Researcher: How does an antibody grip a surface that mixes exposed acidic and basic side chains with only small nonpolar patches? That is the problem posed by this site on a YjgF-like protein, where water competes for every polar group.

The target sequence is: MSLAPVHTADAPAAVGPYSQAIKTDSLVFLSGCIPLVPATMKVIEGGIEEQTEQAFRNFQAVLKESGCQLTDVAKTTVFLQSLGDFAAVNAIYSRVFGDHKPARSCVEVAKLPLGVLFEIEGIAVLPKKA

The starting antibody Fv, heavy and light, is: VH: QVQLKESGPGLVAPSQSLSITCTVSGFSLTNYVVNWVRQPPGKGLEWLGMIRSDGDTYYNSALKSRLSISKDNSKSQVFLKMNSLHTDDTARYYCARSRLTVMAYWGQGTTLTVSS VL: DIQMTQSPASLSASVGETVTITCRASGNIRKYLAWYQQKQGKSPQLLVYYADDLADGVPSRFSGSGSGTQYSLKINSLQPEDFGSYYCQHHYTPPFTFGGGTKLEIK

Co-folded model of the target and the binder:
Amino acid sequence: MSLAPVHTADAPAAVGPYSQAIKTDSLVFLSGCIPLVPATMKVIEGGIEEQTEQAFRNFQAVLKESGCQLTDVAKTTVFLQSLGDFAAVNAIYSRVFGDHKPARSCVEVAKLPLGVLFEIEGIAVLPKKA
Amino acid sequence: QVQLKESGPGLVAPSQSLSITCTVSGFSLTNYVVNWVRQPPGKGLEWLGMIRSDGDTYYNSALKSRLSISKDNSKSQVFLKMNSLHTDDTARYYCARSRLTVMAYWGQGTTLTVSS
Amino acid sequence: DIQMTQSPASLSASVGETVTITCRASGNIRKYLAWYQQKQGKSPQLLVYYADDLADGVPSRFSGSGSGTQYSLKINSLQPEDFGSYYCQHHYTPPFTFGGGTKLEIK
Repeated sequence: MSLAPVHTADAPAAVGPYSQAIKTDSLVFLSGCIPLVPATMKVIEGGIEEQTEQAFRNFQAVLKESGCQLTDVAKTTVFLQSLGDFAAVNAIYSRVFGDHKPARSCVEVAKLPLGVLFEIEGIAVLPKKA
Repeated sequence: QVQLKESGPGLVAPSQSLSITCTVSGFSLTNYVVNWVRQPPGKGLEWLGMIRSDGDTYYNSALKSRLSISKDNSKSQVFLKMNSLHTDDTARYYCARSRLTVMAYWGQGTTLTVSS
Repeated sequence: DIQMTQSPASLSASVGETVTITCRASGNIRKYLAWYQQKQGKSPQLLVYYADDLADGVPSRFSGSGSGTQYSLKINSLQPEDFGSYYCQHHYTPPFTFGGGTKLEIK
């Protein structure tokens, strides 16, 4: 069994004991993406809409570097500081995925890193080579 | 409604100092970045600097020795100061609030003329 | 610091034509590229951010593209209200420099 770390400068650098994603032979496990701006490593300023959009930008960047598209995402887990934000988050989530509908969990948590409002992780299926 | 309005002295002499105030409404300076941009007559846009929600400042490298950006969160005001003015500093000065690191909301701008 | 080279400096086109404006960055800006429109006597307005995301309320005839150091703004089916000046700006790492601008004139 071989595990390949994924790294891209288009997403926040891994600054701890984790990789941005891990590829296996068939699956990609994406670390939780929070709303950090990759160039500065600071939380994007603004509220839930700005944070959700930036976190998705980070998620898509890691996904692309892993050799996957949004349609390859099988499962997402969404962590919210407040479920009161669900409608705003869901509107952005729906726009990002379009017609694709991954399996999803969405939960409210006590705290997120750096006091952020939104975090997303996912599992994607590597496309087979032609 | 996000709004920004610049106000300044209009006319100043060379070698003096400039102070321009950006008064904001519809958002808190504790949550958003404000940028300063200028545009000389008939010319392009020049980014001058920014102040982040936590007070950290960043400046145009060519001008940083003459620039200072500060803010008063309770008054919803951001200040641009520029020392040792030259006639080349004649421009329209804008403040703008960031969204997703881009300048999404702009003030109307205020004109500074540096002349004897 | 990253410098932006924008071309052309000026452009004339007829209503209904398609035009393209380009920007080149002196270093990789990883899609952190914005486009602004400025009509005469007015403040700049954001059109595109992150290379290809349209700002709210911007007509779909505008589109951005690019990656790395090469970026473009395309305006399909030009309308009379599209004339004015266009600026690119990177927003990767400070300082956030602008391109030199493109003046678009409608004939």

Modeller: The structures here are computed, and every statement about binding is a prediction from a modelled interface, not a measurement. Numbering runs sequentially along each chain, without an antibody numbering scheme. The target offers a loop carrying Lys42, Glu45 and Gly46, a helical face with Glu50, Glu53 and Arg57, and other loop residues including Ala9, Asp10 and Ala39. Each variant is compared with the template, the best design up to that point.

Researcher: What happens with glutamate in place of heavy Val33, in CDR-H1?

Modeller: It ranks far worse. Valine rests against target Glu45, and its backbone hydrogen bonds to that residue. The variant has no reliable docked structure, so its contacts are unknown, but repulsion between neighbouring carboxylates is a plausible cause.

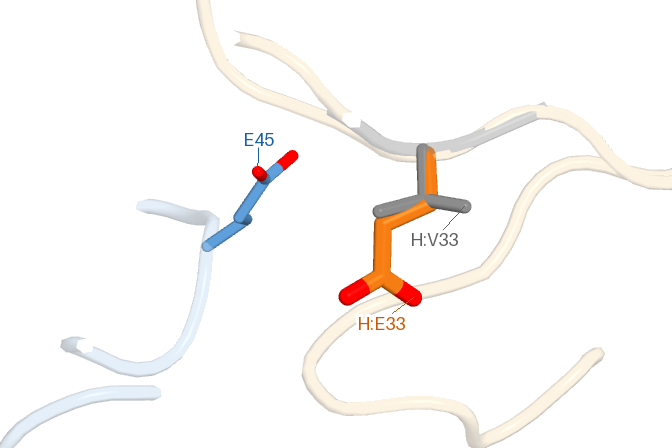
Glutamate in place of heavy Val33 near target Glu45, with the variant overlaid on the earlier pose, the old side chain gray, the new one orange and the target blue. Here and below, any dashes link polar atoms that lie close in one sampled model; the description keeps to bonds found in a majority of the models.

Researcher: And asparagine in place of heavy Tyr58, together with glutamate in place of light Asp53?

Modeller: The pair is expected to reduce affinity sharply. In the template, Tyr58 of CDR-H2 only grazes target Lys42, while Asp53 of CDR-L2 forms a salt bridge with target Arg57. One mutation removes an aromatic ring and the other lengthens an acid. The variant cannot be placed with confidence, and neither mutation can be singled out.

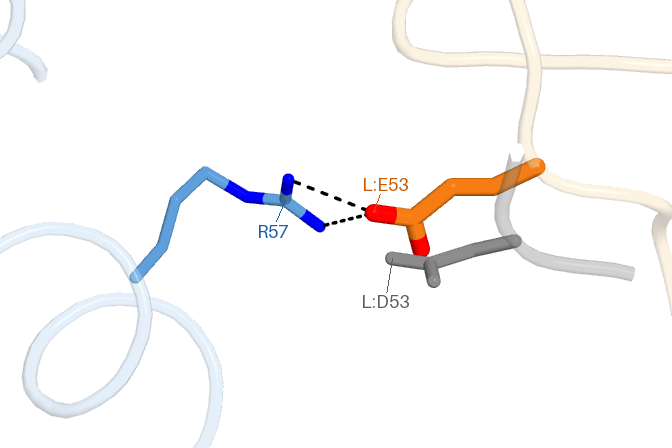
Glutamate in place of light Asp53, shown with target Arg57.

Researcher: What about glutamate in place of heavy Ser98, in CDR-H3?

Modeller: That ranks better and becomes the template. Neither side chain holds a steady contact with the target. Elsewhere, heavy Tyr32 now packs against target Glu50, while heavy Val33 loses its backbone hydrogen bond to Glu45 and heavy Leu100 loses contact with Ile44. The glutamate may adjust how the loop sits, but the contacts do not clearly explain the gain.

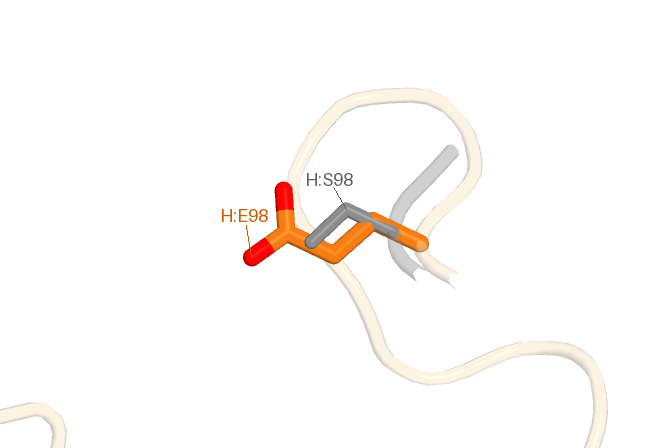
Glutamate in place of heavy Ser98, with no target residue near enough to draw.

Researcher: How does lysine in place of light Arg30, in CDR-L1, fare?

Modeller: Predicted affinity falls steeply. Arginine lies against target Ala9 and forms a salt bridge with Asp10, whereas lysine only brushes them. Positive charge alone is apparently insufficient. The longer reach of arginine and its flat guanidinium group, which can donate several hydrogen bonds, probably suit this spot.

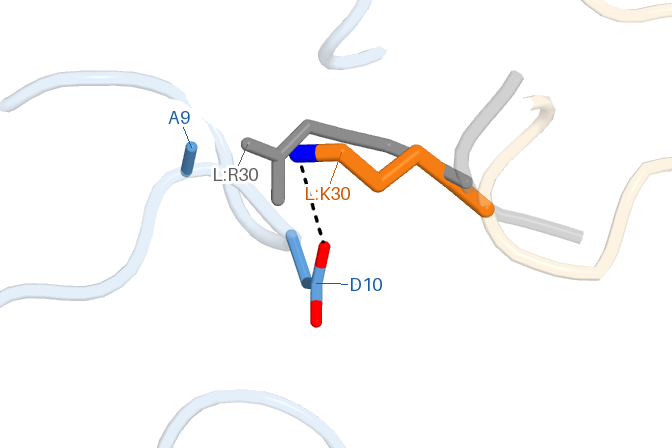
Lysine in place of light Arg30, beside target Ala9 and Asp10.

Researcher: Suppose we have phenylalanine in place of light Asp53.

Modeller: It ranks worse. In the current template the aspartate makes only glancing contact with target Arg57, and phenylalanine makes no steady contact at all. Heavy Ser53 also loses its backbone hydrogen bond to target Glu45. An acid near Arg57 may help even without a firm salt bridge, and the ring gains no packing to compensate.

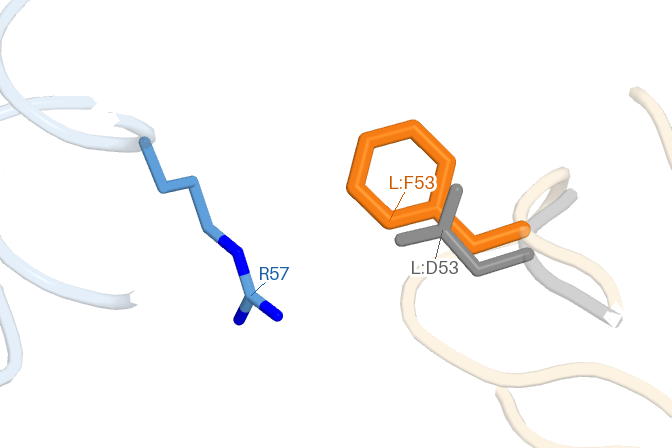
Phenylalanine in place of light Asp53, shown with target Arg57.

Researcher: What does arginine in place of heavy Ser53, in CDR-H2, do?

Modeller: It is expected to reduce affinity. Serine hydrogen bonds to target Glu45 through both backbone and side chain. Arginine merely lies against that glutamate, with no salt bridge despite the opposite charge. This suggests that a small, well-placed donor is worth more here than a long cation.

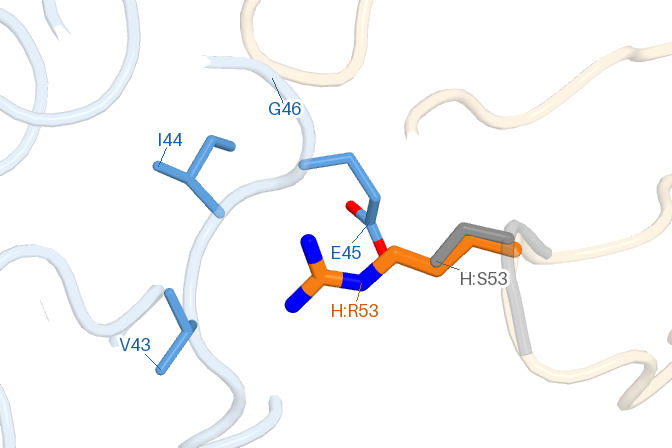
Arginine in place of heavy Ser53, with target Val43, Ile44, Glu45 and Gly46.

Researcher: And aspartate in place of heavy Asn31, in CDR-H1?

Modeller: The ranking is about the same, so the template stays. Both residues hydrogen bond to target Gly46 from backbone to backbone, which needs no particular side chain. Nearby, heavy Ser53 trades its backbone hydrogen bond to Glu45 for packing, with no evident net effect.

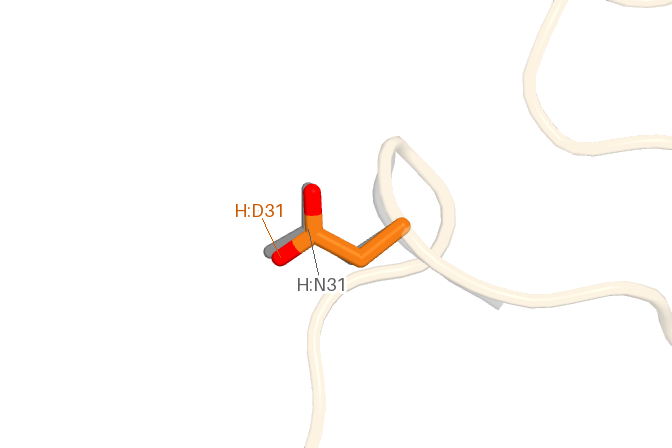
Aspartate in place of heavy Asn31, with no target residue close enough to show.

Researcher: What comes of isoleucine in place of light Thr93, in CDR-L3?

Modeller: Expected affinity is essentially unchanged, and the mutation is not kept. Either side chain just skims target Ala39, so the extra nonpolar surface probably finds little to cover. Heavy Ser53 picks up packing against Glu45, without a clear benefit.

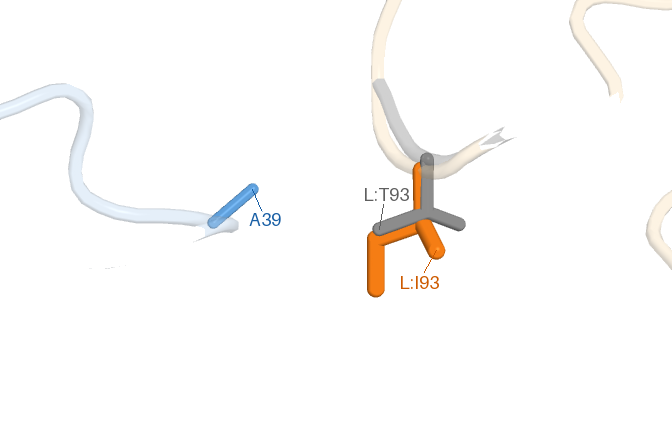
Isoleucine in place of light Thr93, next to target Ala39.

Researcher: How about glutamate in place of light Arg30?

Modeller: This variant ranks far worse. The salt bridge to target Asp10 and the packing on Ala9 are gone, and a negative charge now sits near Asp10. Light Tyr32 gains contact with target Val37, while heavy Ser53 loses its backbone hydrogen bond to Glu45. Repulsion probably contributes, but since lysine also fares badly, losing the arginine may be the main cost.

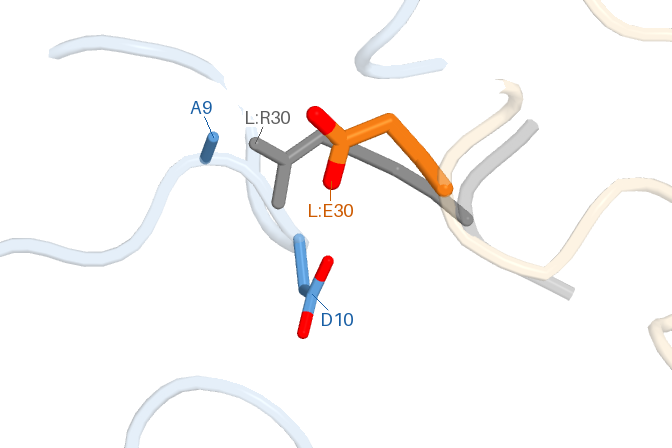
Glutamate in place of light Arg30, beside target Ala9 and Asp10.

Researcher: What is the prediction for alanine in place of heavy Leu100, in CDR-H3?

Modeller: A large reduction in affinity. Leucine packs against Glu50 and Glu53 on the target helix, and even glutamates have nonpolar stems that a hydrophobic side chain can cover. The variant yields no trustworthy pose, but a methyl group is presumably too small to fill that space.

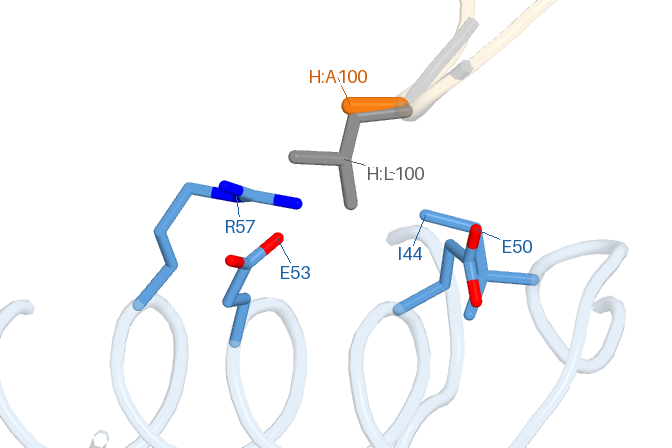
Alanine in place of heavy Leu100, with target Ile44, Glu50, Glu53 and Arg57.

Researcher: And tryptophan in place of light Phe96, in CDR-L3?

Modeller: It is expected to enhance affinity, so it joins heavy Glu98 in the template. Neither ring touches the target steadily, and the gain in contact lies elsewhere, with heavy Ser53 packing against Glu45. That also occurs in variants that rank no better, so it is a weak explanation. This part of CDR-L3 usually lies against the heavy chain, and a larger ring might brace the loops, though that is conjecture.

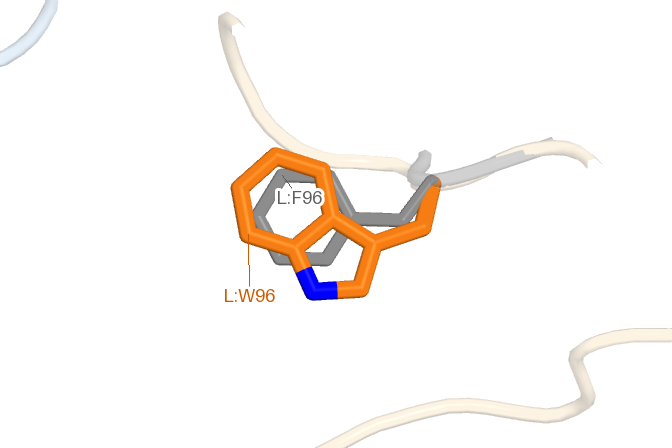
Tryptophan in place of light Phe96, with no target residue within drawing range.

Researcher: What about isoleucine in place of heavy Leu100, combined with proline in place of light Arg30?

Modeller: Together they rank far worse. Isoleucine keeps the packing on target Glu50 and Glu53 and also reaches Ile44. Proline barely meets Asp10, giving up the salt bridge and the contact with Ala9. Heavy Arg99 gains a salt bridge to target Glu53, and heavy Ser53 loses its packing on Glu45. The other light Arg30 variants make proline the likelier cause, but the effect of isoleucine alone is unknown.

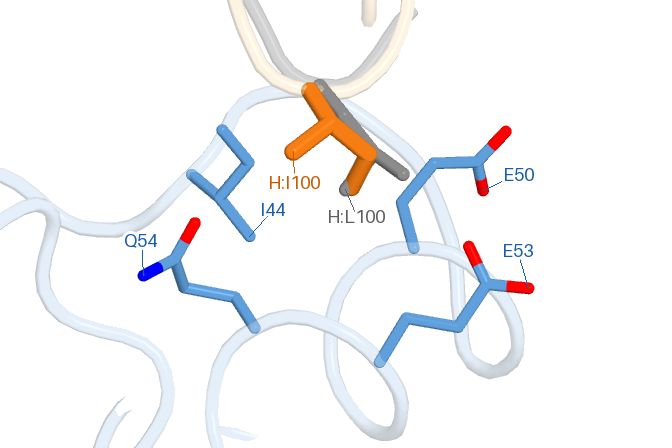
Isoleucine in place of heavy Leu100, with target Ile44, Glu50, Glu53 and Gln54.

Researcher: How does serine in place of heavy Val33 do alongside glutamate in place of light Asp53?

Modeller: The variant ranks better, and both mutations enter the template. Where valine only packs against target Glu45, serine hydrogen bonds to it through backbone and hydroxyl. Light residue 53 has no steady contact before or after. Heavy Arg99 gains a salt bridge to target Glu53, although heavy Glu98 now lies near the like-charged Glu45.

A small donor facing Glu45 is an appealing explanation, and it fits the poor result with an acid at heavy position 33, but serine is not tested alone. Light Glu53 is evidently tolerated here. That casts suspicion on heavy Asn58 in the earlier pair, though the template differs.

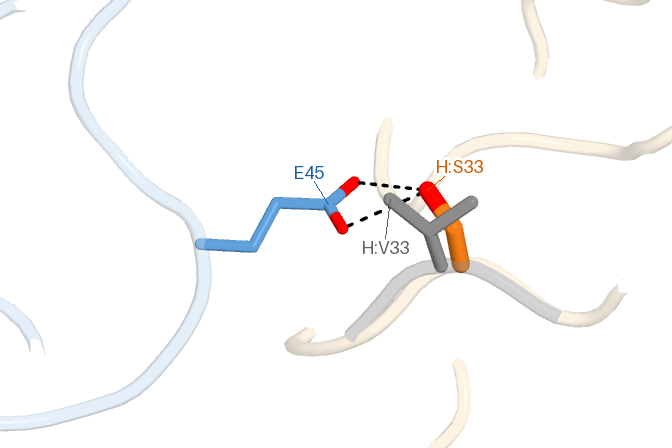
Serine in place of heavy Val33, beside target Glu45.

Researcher: What happens with alanine in place of heavy Asn31 and arginine in place of light Tyr49?

Modeller: They rank about level with the template, and neither is kept. Alanine preserves the backbone hydrogen bond to target Gly46. Tyr49, a framework residue, only grazes target Glu53 and Arg57, and arginine finds no steady partner. Heavy Tyr58 gains a hydrogen bond to target Lys42 and light Glu53 a salt bridge to Arg57, while heavy Arg99 loses its bridge to target Glu53. These shifts may cancel.

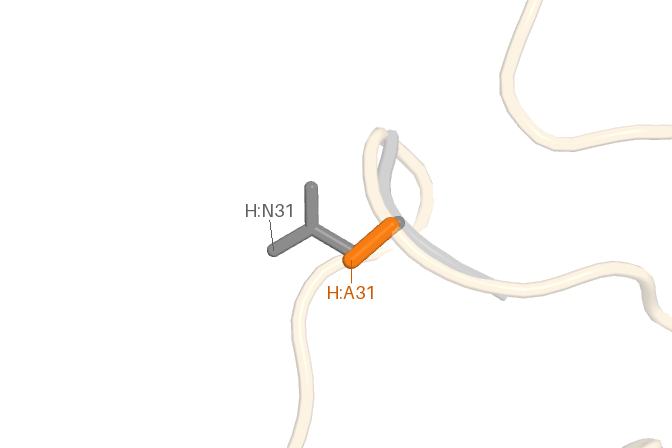
Alanine in place of heavy Asn31, with no target residue near enough to draw.

Researcher: And lysine in place of heavy Asn31?

Modeller: No appreciable change in affinity is expected, so asparagine stays. The backbone hydrogen bond to target Gly46 persists. With acidic, small and basic replacements all keeping it, this position seems to contribute mainly through its main chain.

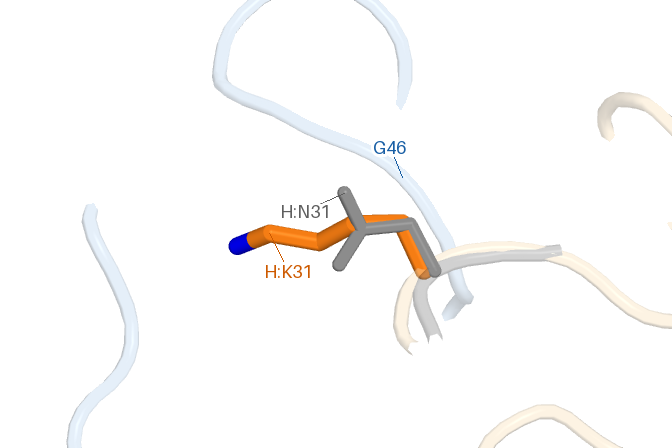
Lysine in place of heavy Asn31, shown with target Gly46.

Researcher: What about histidine in place of heavy Asp54, with leucine in place of heavy Arg97?

Modeller: That combination ranks far worse. Asp54 in CDR-H2 forms a salt bridge with target Lys42, Arg97 in CDR-H3 lightly touches Glu50, and neither replacement holds a steady contact. Heavy Asp56 also loses its bridge to Lys42, and heavy Arg99 its bridge to target Glu53, although heavy Arg52 no longer sits near the like-charged Lys42. Losing the acidic grip on Lys42 could explain the drop, but so could a change in the shape of CDR-H3.

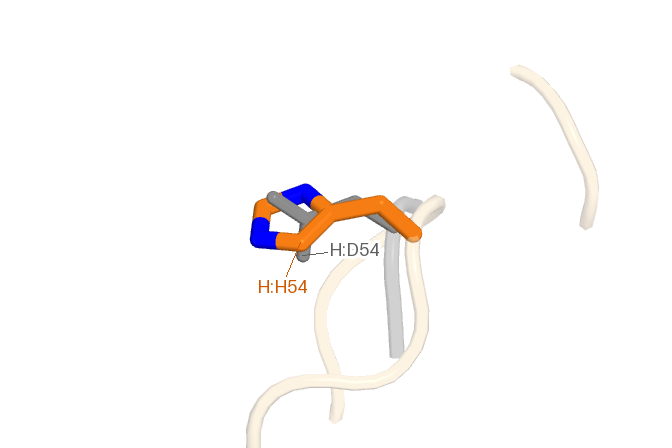
Histidine in place of heavy Asp54, with the old binder overlaid on the new pose and no target residue close enough to draw.

Researcher: Which design comes out best overall?

Modeller: The one carrying heavy Ser33 and Glu98 with light Glu53 and Trp96. It ranks far better than the start, and its predicted interface is confident.

Its sequence is: VH: QVQLKESGPGLVAPSQSLSITCTVSGFSLTNYSVNWVRQPPGKGLEWLGMIRSDGDTYYNSALKSRLSISKDNSKSQVFLKMNSLHTDDTARYYCARERLTVMAYWGQGTTLTVSS VL: DIQMTQSPASLSASVGETVTITCRASGNIRKYLAWYQQKQGKSPQLLVYYADELADGVPSRFSGSGSGTQYSLKINSLQPEDFGSYYCQHHYTPPWTFGGGTKLEIK

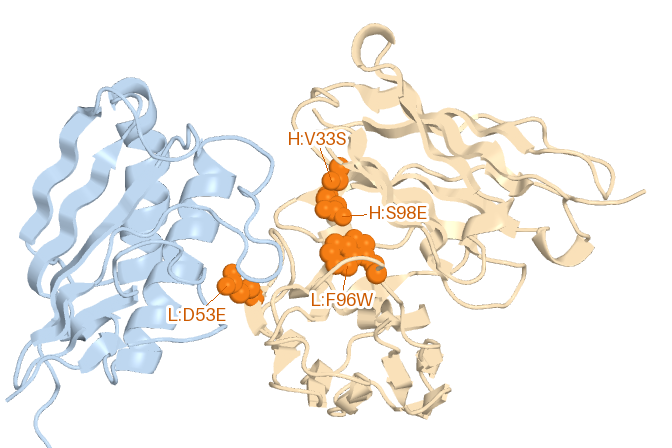
The whole final complex, with the target pale blue, the binder pale orange and the side chains that differ from the start as orange spheres.

Researcher: So what does this target want from a binder?

Modeller: The predictions favor small hydrogen-bond donors around target Glu45, supplied by heavy Ser33 and Ser53, with heavy Arg52 adding a salt bridge. Target Lys42 is met by acids at heavy 54 and 56, and Gly46 by the backbone of heavy 31, whose side chain can vary.

On the helix, the favored arrangement has heavy Arg99 pairing with target Glu50 and Glu53, a leucine-sized hydrophobe at heavy 100, and heavy Tyr32 against Glu50. Light Tyr50 covers Arg57, and light Tyr92 and Thr93 rest on Ala39. Target Asp10 appears to want arginine specifically at light 30. Heavy Glu98 and light Trp96 each improve the ranking, apparently indirectly.

The predictions argue against replacing light Arg30, shrinking heavy Leu100 to alanine, or putting an acid at heavy 33, arginine at heavy 53 or phenylalanine at light 53. Changes to heavy Tyr58, Asp54 and Arg97 also deserve caution, though the evidence comes only from paired mutations.